# Side-chain changes in a nanobody against a DUF2007 protein

The target was a DUF2007 domain-containing protein from the Chryseobacterium group.

Target sequence: MELITLRIFNTEIEAEMLKIFLETNGVEAFVFGNILANTYNLFNTTSGGVQLKVSENDFEKANELMTEFYNKDNQ

Starting nanobody, numbered sequentially along the chain: QLQLVESGGGLVQAGGSLRLSCTASGSTFIMGWFRQGPGKEREFVAYIRIIGGSIYYADSVKGRFTISRDNAKNTLYLQMNSLKSEDTAVYYCAAVSLANLSRFVWGKGTRVTVSS

Computed backbone of the complex, before any changes:
């Protein structure tokens, strides 16, 4: 089972909030990214933020939930 | 089932202040505020962890907004000072419930309009 990056955040707080929302709706999610671990290689920005990942099997559902989380509804 | 009711939105001139309230119908672990401006994605504003009392703010509001909570009333507050036109948005209360399964719940939102 492979993990796919769903979204990249500037802060762990933002990633945690979406993670909790996904898990509330039955999608397991995982927070990756250690900004401090890449401090030595700042000019080599391979880890540019906090990554939230889901399994490839959940990716479509996770995308739908993420759209709900961030999307303006039509009221 | 947890319900959140926001109030306190309205029209205010730039530089002014508003206080938002959100009353929860049940016990919570985390409460916070998000907002969605015109044509934008909903973005994080601030939250508070009920256990431990840790508070976090988005950089865009730090120093201008203050989150607080009245535990006896199950009510979350957002004091918004030095308002800017960029703060115009629908503000949503959000919470994680204390039920057997943690549940993330949104409020319906309260509109804040900052005019110049």
């Amino acid at each position: 089972m492979e993990l796919i990056t769903l979204r990249i955040f500037n802060t762990e707080i933002e990633a945690e909030m979406l993670k909790i929302f996904l898990e509330t709706n039955g999608v397991e999610a995982f927070v990756f990214g250690n900004i401090l671990a890449n401090t030595y290689n700042l000019f080599n920005t391979t880890s540019g933020g906090v990554q939230l990942k889901v399994s490839e099997n959940d990716f479509e559902k996770a995308n739908e939930l993420m759209t709900e989380f961030y999307n303006k509804d039509n009221q | 089932q947890l319900q959140l009711v926001e109030s306190g939105g309205g029209l205010v001139q730039a530089g002014g202040s508003l206080r938002l309230s959100c009353t929860a119908s049940g016990s919570t672990f985390i409460m916070g505020w998000f907002r969605q401006g015109p044509g934008k994605e909903r973005e994080f504003v601030a939250y508070i962890r009920i256990i431990g009392g840790s508070i976090y703010y988005a950089d865009s509001v730090k120093g201008r907004f203050t989150i607080s909570r009245d535990n006896a009333k199950n009510t979350l507050y957002l004091q918004m000072n030095s308002l800017k036109s960029e703060d115009t948005a629908v503000y949503y209360c959000a919470a994680v419930s204390l039920a057997n399964l943690s549940r993330f719940v949104w409020g319906k939102g309260t509109r804040v309009t900052v005019s110049s």

All structures and binding outcomes here came from computed models of the complex, not from measurements.

## CDR2, CDR3 and the target helix

The first variant combined Y47I, at the start of CDR2, with R103Y in CDR3, and was a far better predicted binder. I47 kept the tyrosine's contacts with target I13 and M17, while Y103 rested against target T24, which the arginine had only grazed. Binder F44 lost its contact with target I13. A compact aliphatic residue may have suited this hydrophobic patch of helix, but either change could have supplied the gain. This design became the template, the base for further changes.

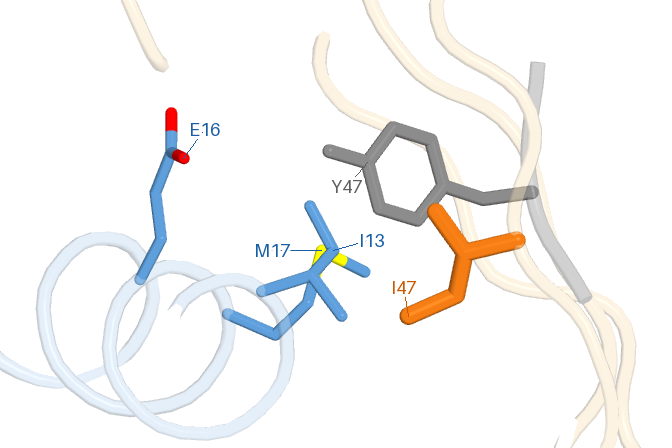
Y47I beside target I13, E16 and M17, with the old side chain gray, the new one orange and target residues blue. Here and below, any dashes link polar atoms that lie close in one sampled model; only those that persist from model to model count as bonds in the text.

I47W with the CDR3 change S102W was predicted to weaken binding greatly. The variant could not be placed reliably on the target. Tryptophan may have been too bulky where I47 had met target I13 and M17, or where S102 had brushed target T24.

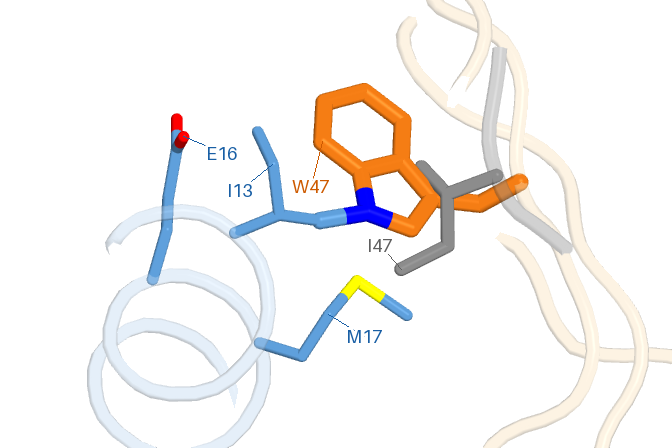
I47W near target I13, E16 and M17.

Pairing I47V with R49H in CDR2 gave a much poorer predicted binder, with no dependable model of the complex. R49 had formed a salt bridge with target E16, which a shorter, mostly neutral histidine would struggle to keep. Valine also offered less surface to target I13 and M17.

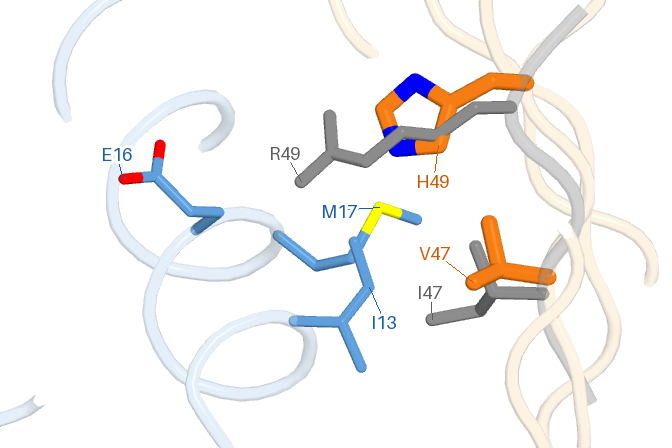
I47V and R49H with target I13, E16 and M17.

With S102D and F104R, predicted binding was far weaker and the binding geometry uncertain. F104 had nestled among target M17, I20, F21 and F69, with a backbone hydrogen bond to target T24. Placing a charge in that hydrophobic cluster was plausibly costly, though the aspartate may have contributed.

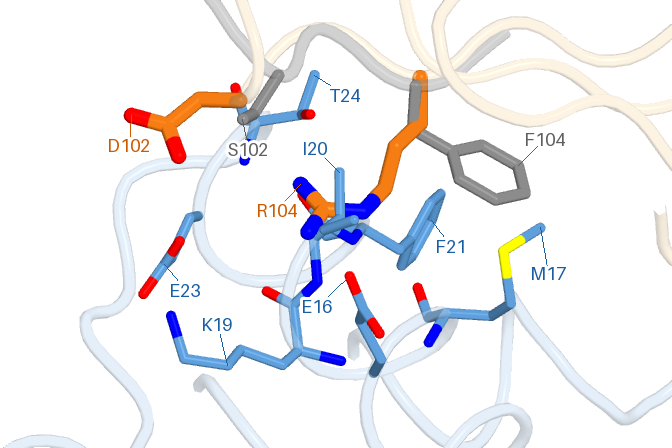
F104R and S102D laid onto the template's pose, near target M17, I20, F21 and T24.

Y56F, just past CDR2, together with Y103E left predicted binding about the same. F56 still lay against target I13, suggesting that the hydroxyl was dispensable. E103 scarcely reached target T24, while binder R42 gained a contact with target K72. Neither change was carried forward.

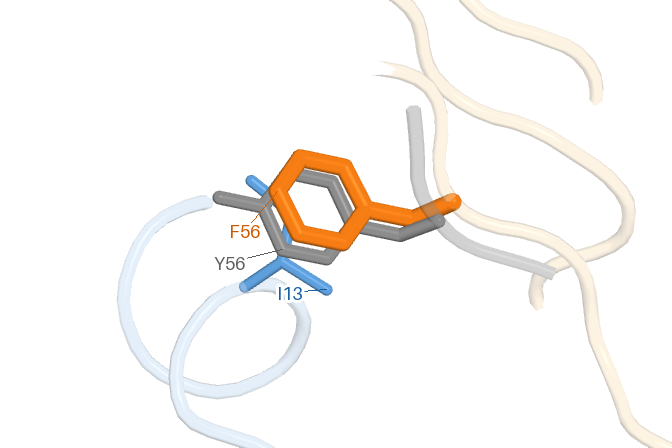
Y56F next to target I13.

## The hydrophobic surface around target M17

The variant carrying I30V in CDR1 and R49S was expected to be a much weaker binder. No trustworthy complex emerged. Valine trimmed a side chain that had touched target M17, and serine could not replace the salt bridge to target E16.

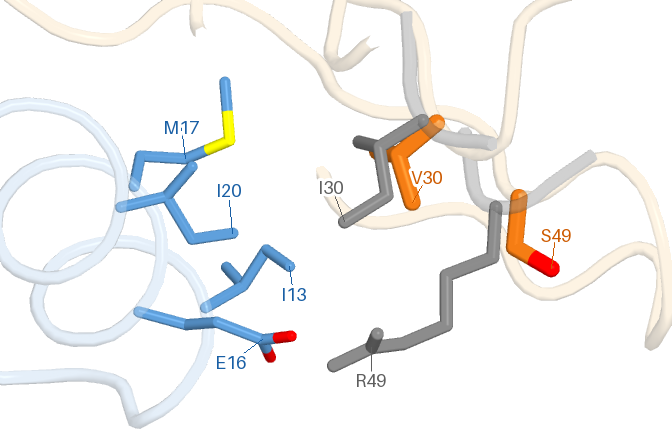
I30V and R49S superimposed on the template's pose, with target I13, E16, M17 and I20.

I47N plus F104Y made a far poorer predicted binder, whose position on the target was unresolved. Both changes brought polar groups to hydrophobic contacts around target M17, where they may have lacked hydrogen-bond partners.

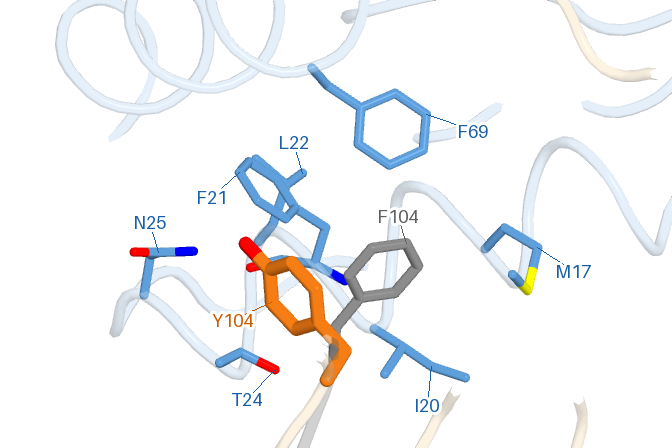
F104Y laid onto the template's pose among target M17, I20, F21, T24 and F69.

When I30G was combined with the reversion I47Y, the modelled interface deteriorated. Glycine, having no side chain, lost the contact with target M17, while Y47 still met target I13 and M17. The missing packing was one plausible cause, and a less suitable fit of tyrosine another.

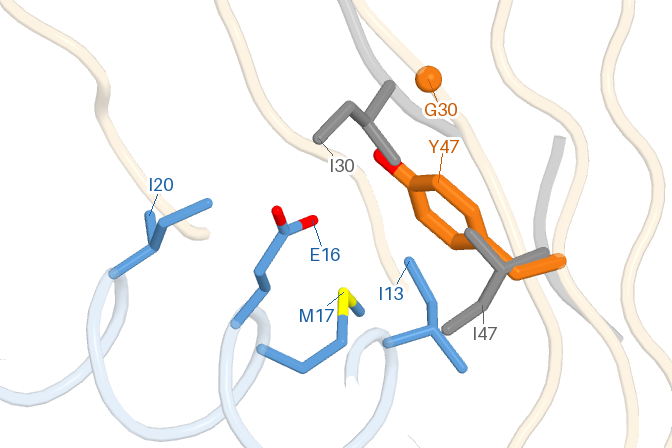
I47Y and I30G beside target I13, E16, M17 and I20.

Y56G and F104P were predicted to weaken binding sharply, and no reliable arrangement was found. The pair removed the rings that had covered target I13 and the cluster around target F21. Proline also restricts the backbone, which could have disturbed the hydrogen bond to target T24.

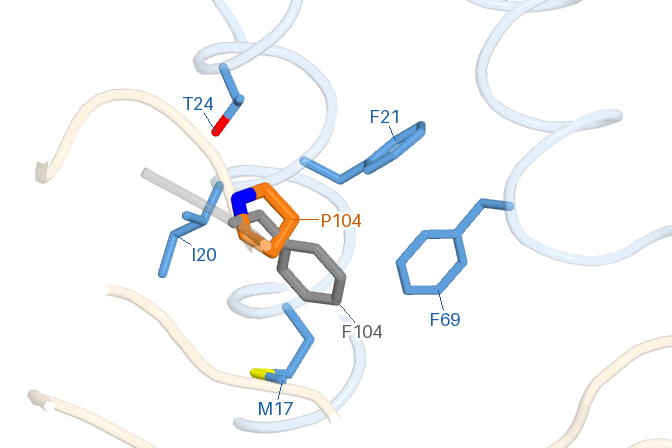
F104P overlaid on the template's pose, with target M17, I20, F21, T24 and F69.

Predicted binding was much weaker with Y103L and F104S. The model was too uncertain to show new contacts, but a small polar serine seemed unlikely to fill the phenylalanine's hydrophobic site. The effect of leucine near target T24 could not be separated.

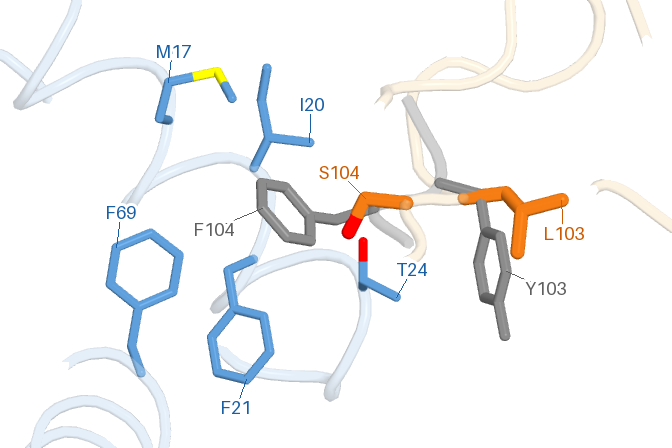
F104S and Y103L laid onto the template's pose, near target I20, F21, T24 and F69.

Combining I47Y with F104I produced a far poorer predicted binder that lacked a credible placement. Isoleucine kept position 104 hydrophobic, but its branched shape may have been a poor substitute for a flat ring beside target F21 and F69. The reversion at 47 may have added to the loss.

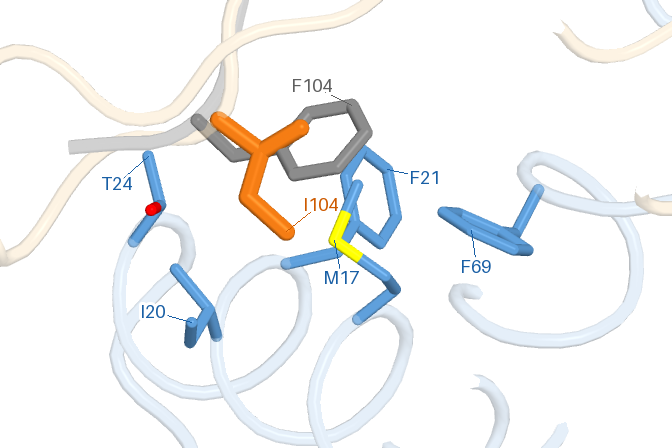
F104I superimposed on the template's pose among target M17, I20, F21 and F69.

## The loops near target E16, I20 and T24

N100P and S102R, both in CDR3, were predicted to strengthen binding. Position 100 made no lasting target contact before or after. S102 had skimmed only target T24, whereas R102 also lightly touched target E16 and I20. Proline may have stiffened the loop, and arginine may have benefited from the nearby negative charge, although no salt bridge appeared. Both changes joined the template.

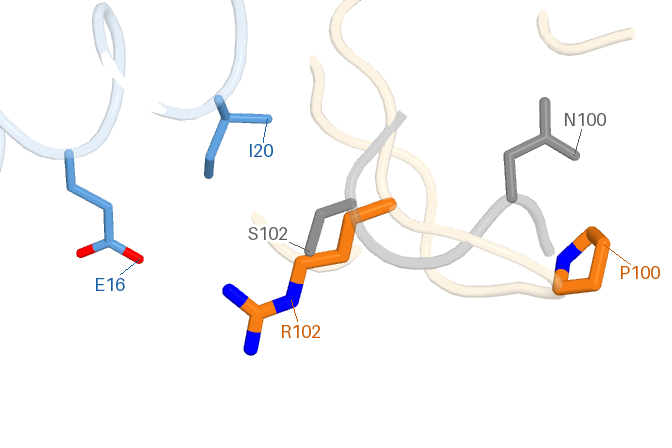
S102R and N100P with target E16 and I20.

On this new template, R49K with F104L made predicted binding far weaker and left the complex ill-defined. Both changes were conservative, yet lysine has less reach and fewer hydrogen-bond donors than arginine to offer target E16. Leucine, for its part, lacks the ring that had met target F21 and F69.

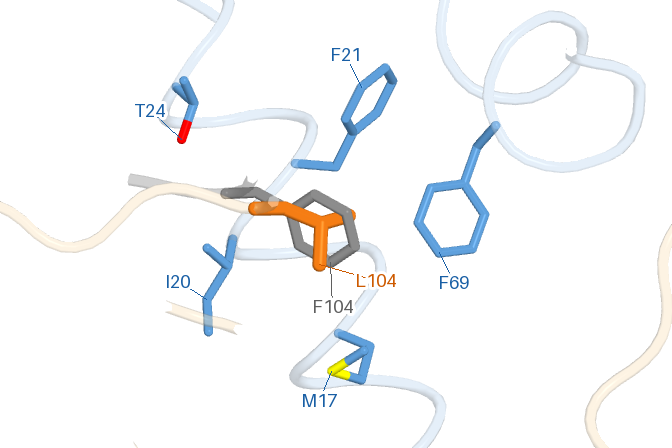
F104L among target M17, I20, F21, T24 and F69.

The modelled interface deteriorated greatly with I47W and R49Q. W47 retained contacts with target I13 and M17, but neutral Q49 lost the salt bridge to target E16 and made no steady contact in its place. This pointed to the charge pair as important, without excluding a cost from the tryptophan's bulk.

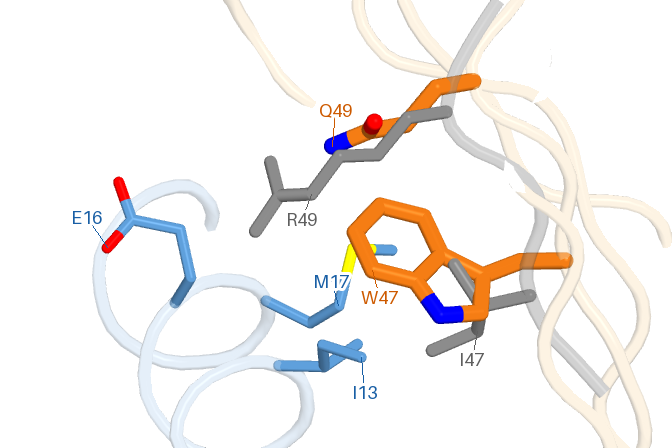
I47W and R49Q beside target I13, E16 and M17.

A variant with Y56F and F104Y was expected to be a far weaker binder, and it could not be positioned with confidence. Because Y56F had been tolerated in an earlier pairing, suspicion fell on F104Y. The hydrophobic site around target F21 may have had no room for an added hydroxyl.

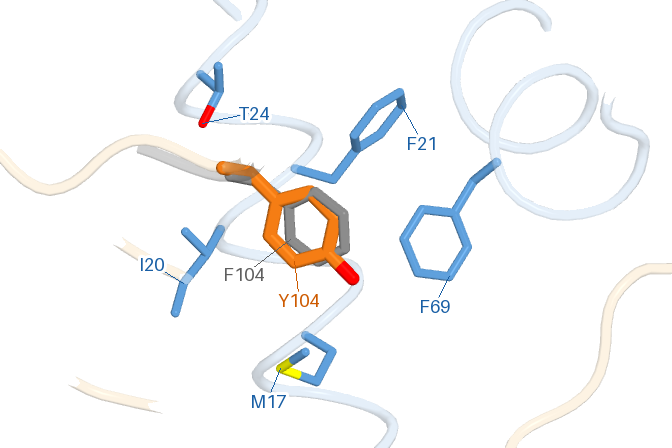
F104Y overlaid on the template's pose, near target M17, I20, F21 and F69.

F29K in CDR1 together with F104M gave a much poorer predicted binder, again without a settled geometry. F29 had only brushed target E16, so trading the well-packed F104 ring for a flexible methionine seemed the likelier cause.

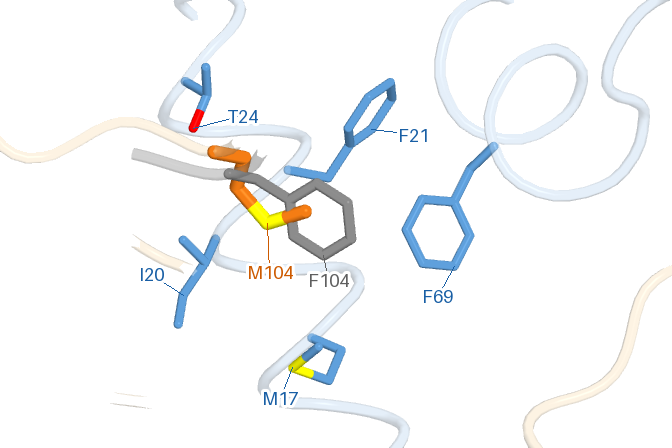
F104M laid onto the template's pose, with target M17, I20, F21 and F69.

With I47Y and Y103D, the modelled interface deteriorated severely. Y47 still contacted target I13 and M17, but D103 hardly reached target T24. Binder I30 lost its packing against target M17, binder Q36 its hydrogen bond to the backbone of target K72, and binder F104 its backbone hydrogen bond to target T24. Since glutamate had been tolerated at 103, these wider losses seemed a better explanation than negative charge alone.

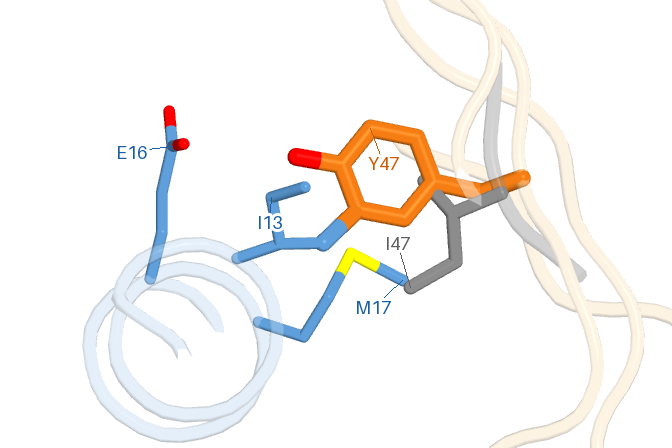
I47Y near target I13, E16 and M17.

Y56A paired with Y103W was predicted to weaken binding substantially. A56 contacted target T11 instead of I13, W103 only grazed target T24, and binder Y92 and F104 lost contacts with target K72 and I20, respectively. Removing one ring and enlarging another may have shifted how the nanobody sat.

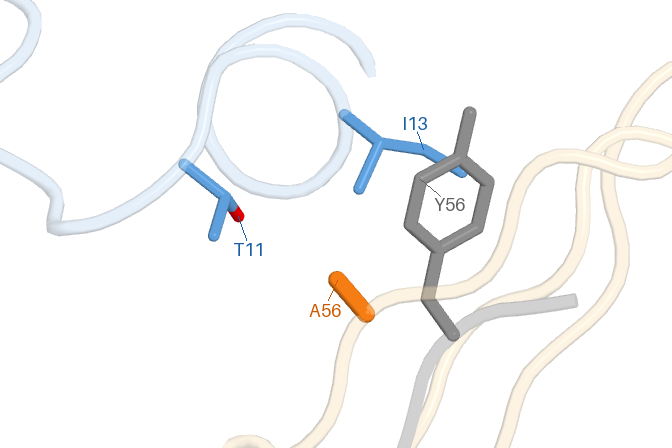
Y56A with target T11 and I13.

F29Y in CDR1 and L101R in CDR3 yielded a better predicted binder. Y29 touched target E16 as lightly as the phenylalanine had, and position 101 still made no steady target contact. Elsewhere, binder Q36 gained a hydrogen bond to target N71. Contacts at the changed positions did not explain the gain. Both changes were kept.

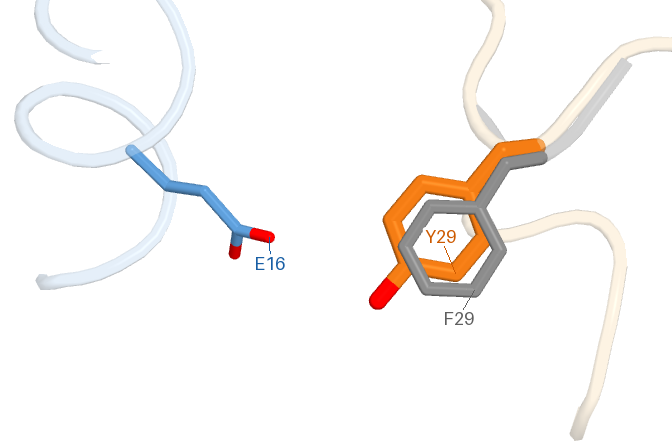
F29Y beside target E16.

## The whole interface

The best design carried F29Y, Y47I, N100P, L101R, S102R and R103Y. It was a far better predicted binder than the starting nanobody, and its interface was modelled with confidence.

Final sequence: QLQLVESGGGLVQAGGSLRLSCTASGSTYIMGWFRQGPGKEREFVAIIRIIGGSIYYADSVKGRFTISRDNAKNTLYLQMNSLKSEDTAVYYCAAVSLAPRRYFVWGKGTRVTVSS

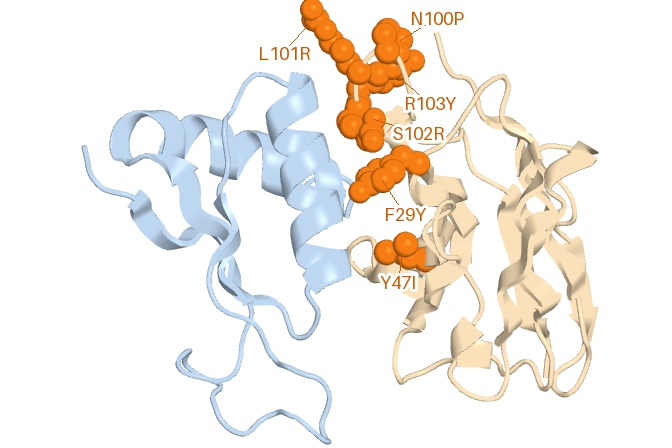
The final complex, with the target pale blue, the binder pale orange and side chains that differ from the start as orange spheres.

The predictions favored a binder with phenylalanine at 104, set among target M17, I20, F21 and F69, and arginine at 49, paired with target E16. Every variant that replaced either was a far poorer predicted binder, although each also carried a second change. Around target I13 and M17, the preferred designs had isoleucine at binder positions 30 and 47 and an aromatic ring at 56. Binder Y103 covered target T24 but appeared less essential, and the later gains came from paired changes at the margins, with little direct contact.

Unchanged binder residues supplied the rest of the interface. F34 and W106 met target F69, F44 met target E14, V96 met target I20, E41 formed a salt bridge with target R7, and Q36 and R42 hydrogen-bonded to the target's E68–N71 stretch. The predictions favored keeping this core intact and avoiding even conservative swaps at 49 and 104, large aromatic rings at 47, and very small residues at 30 and 56.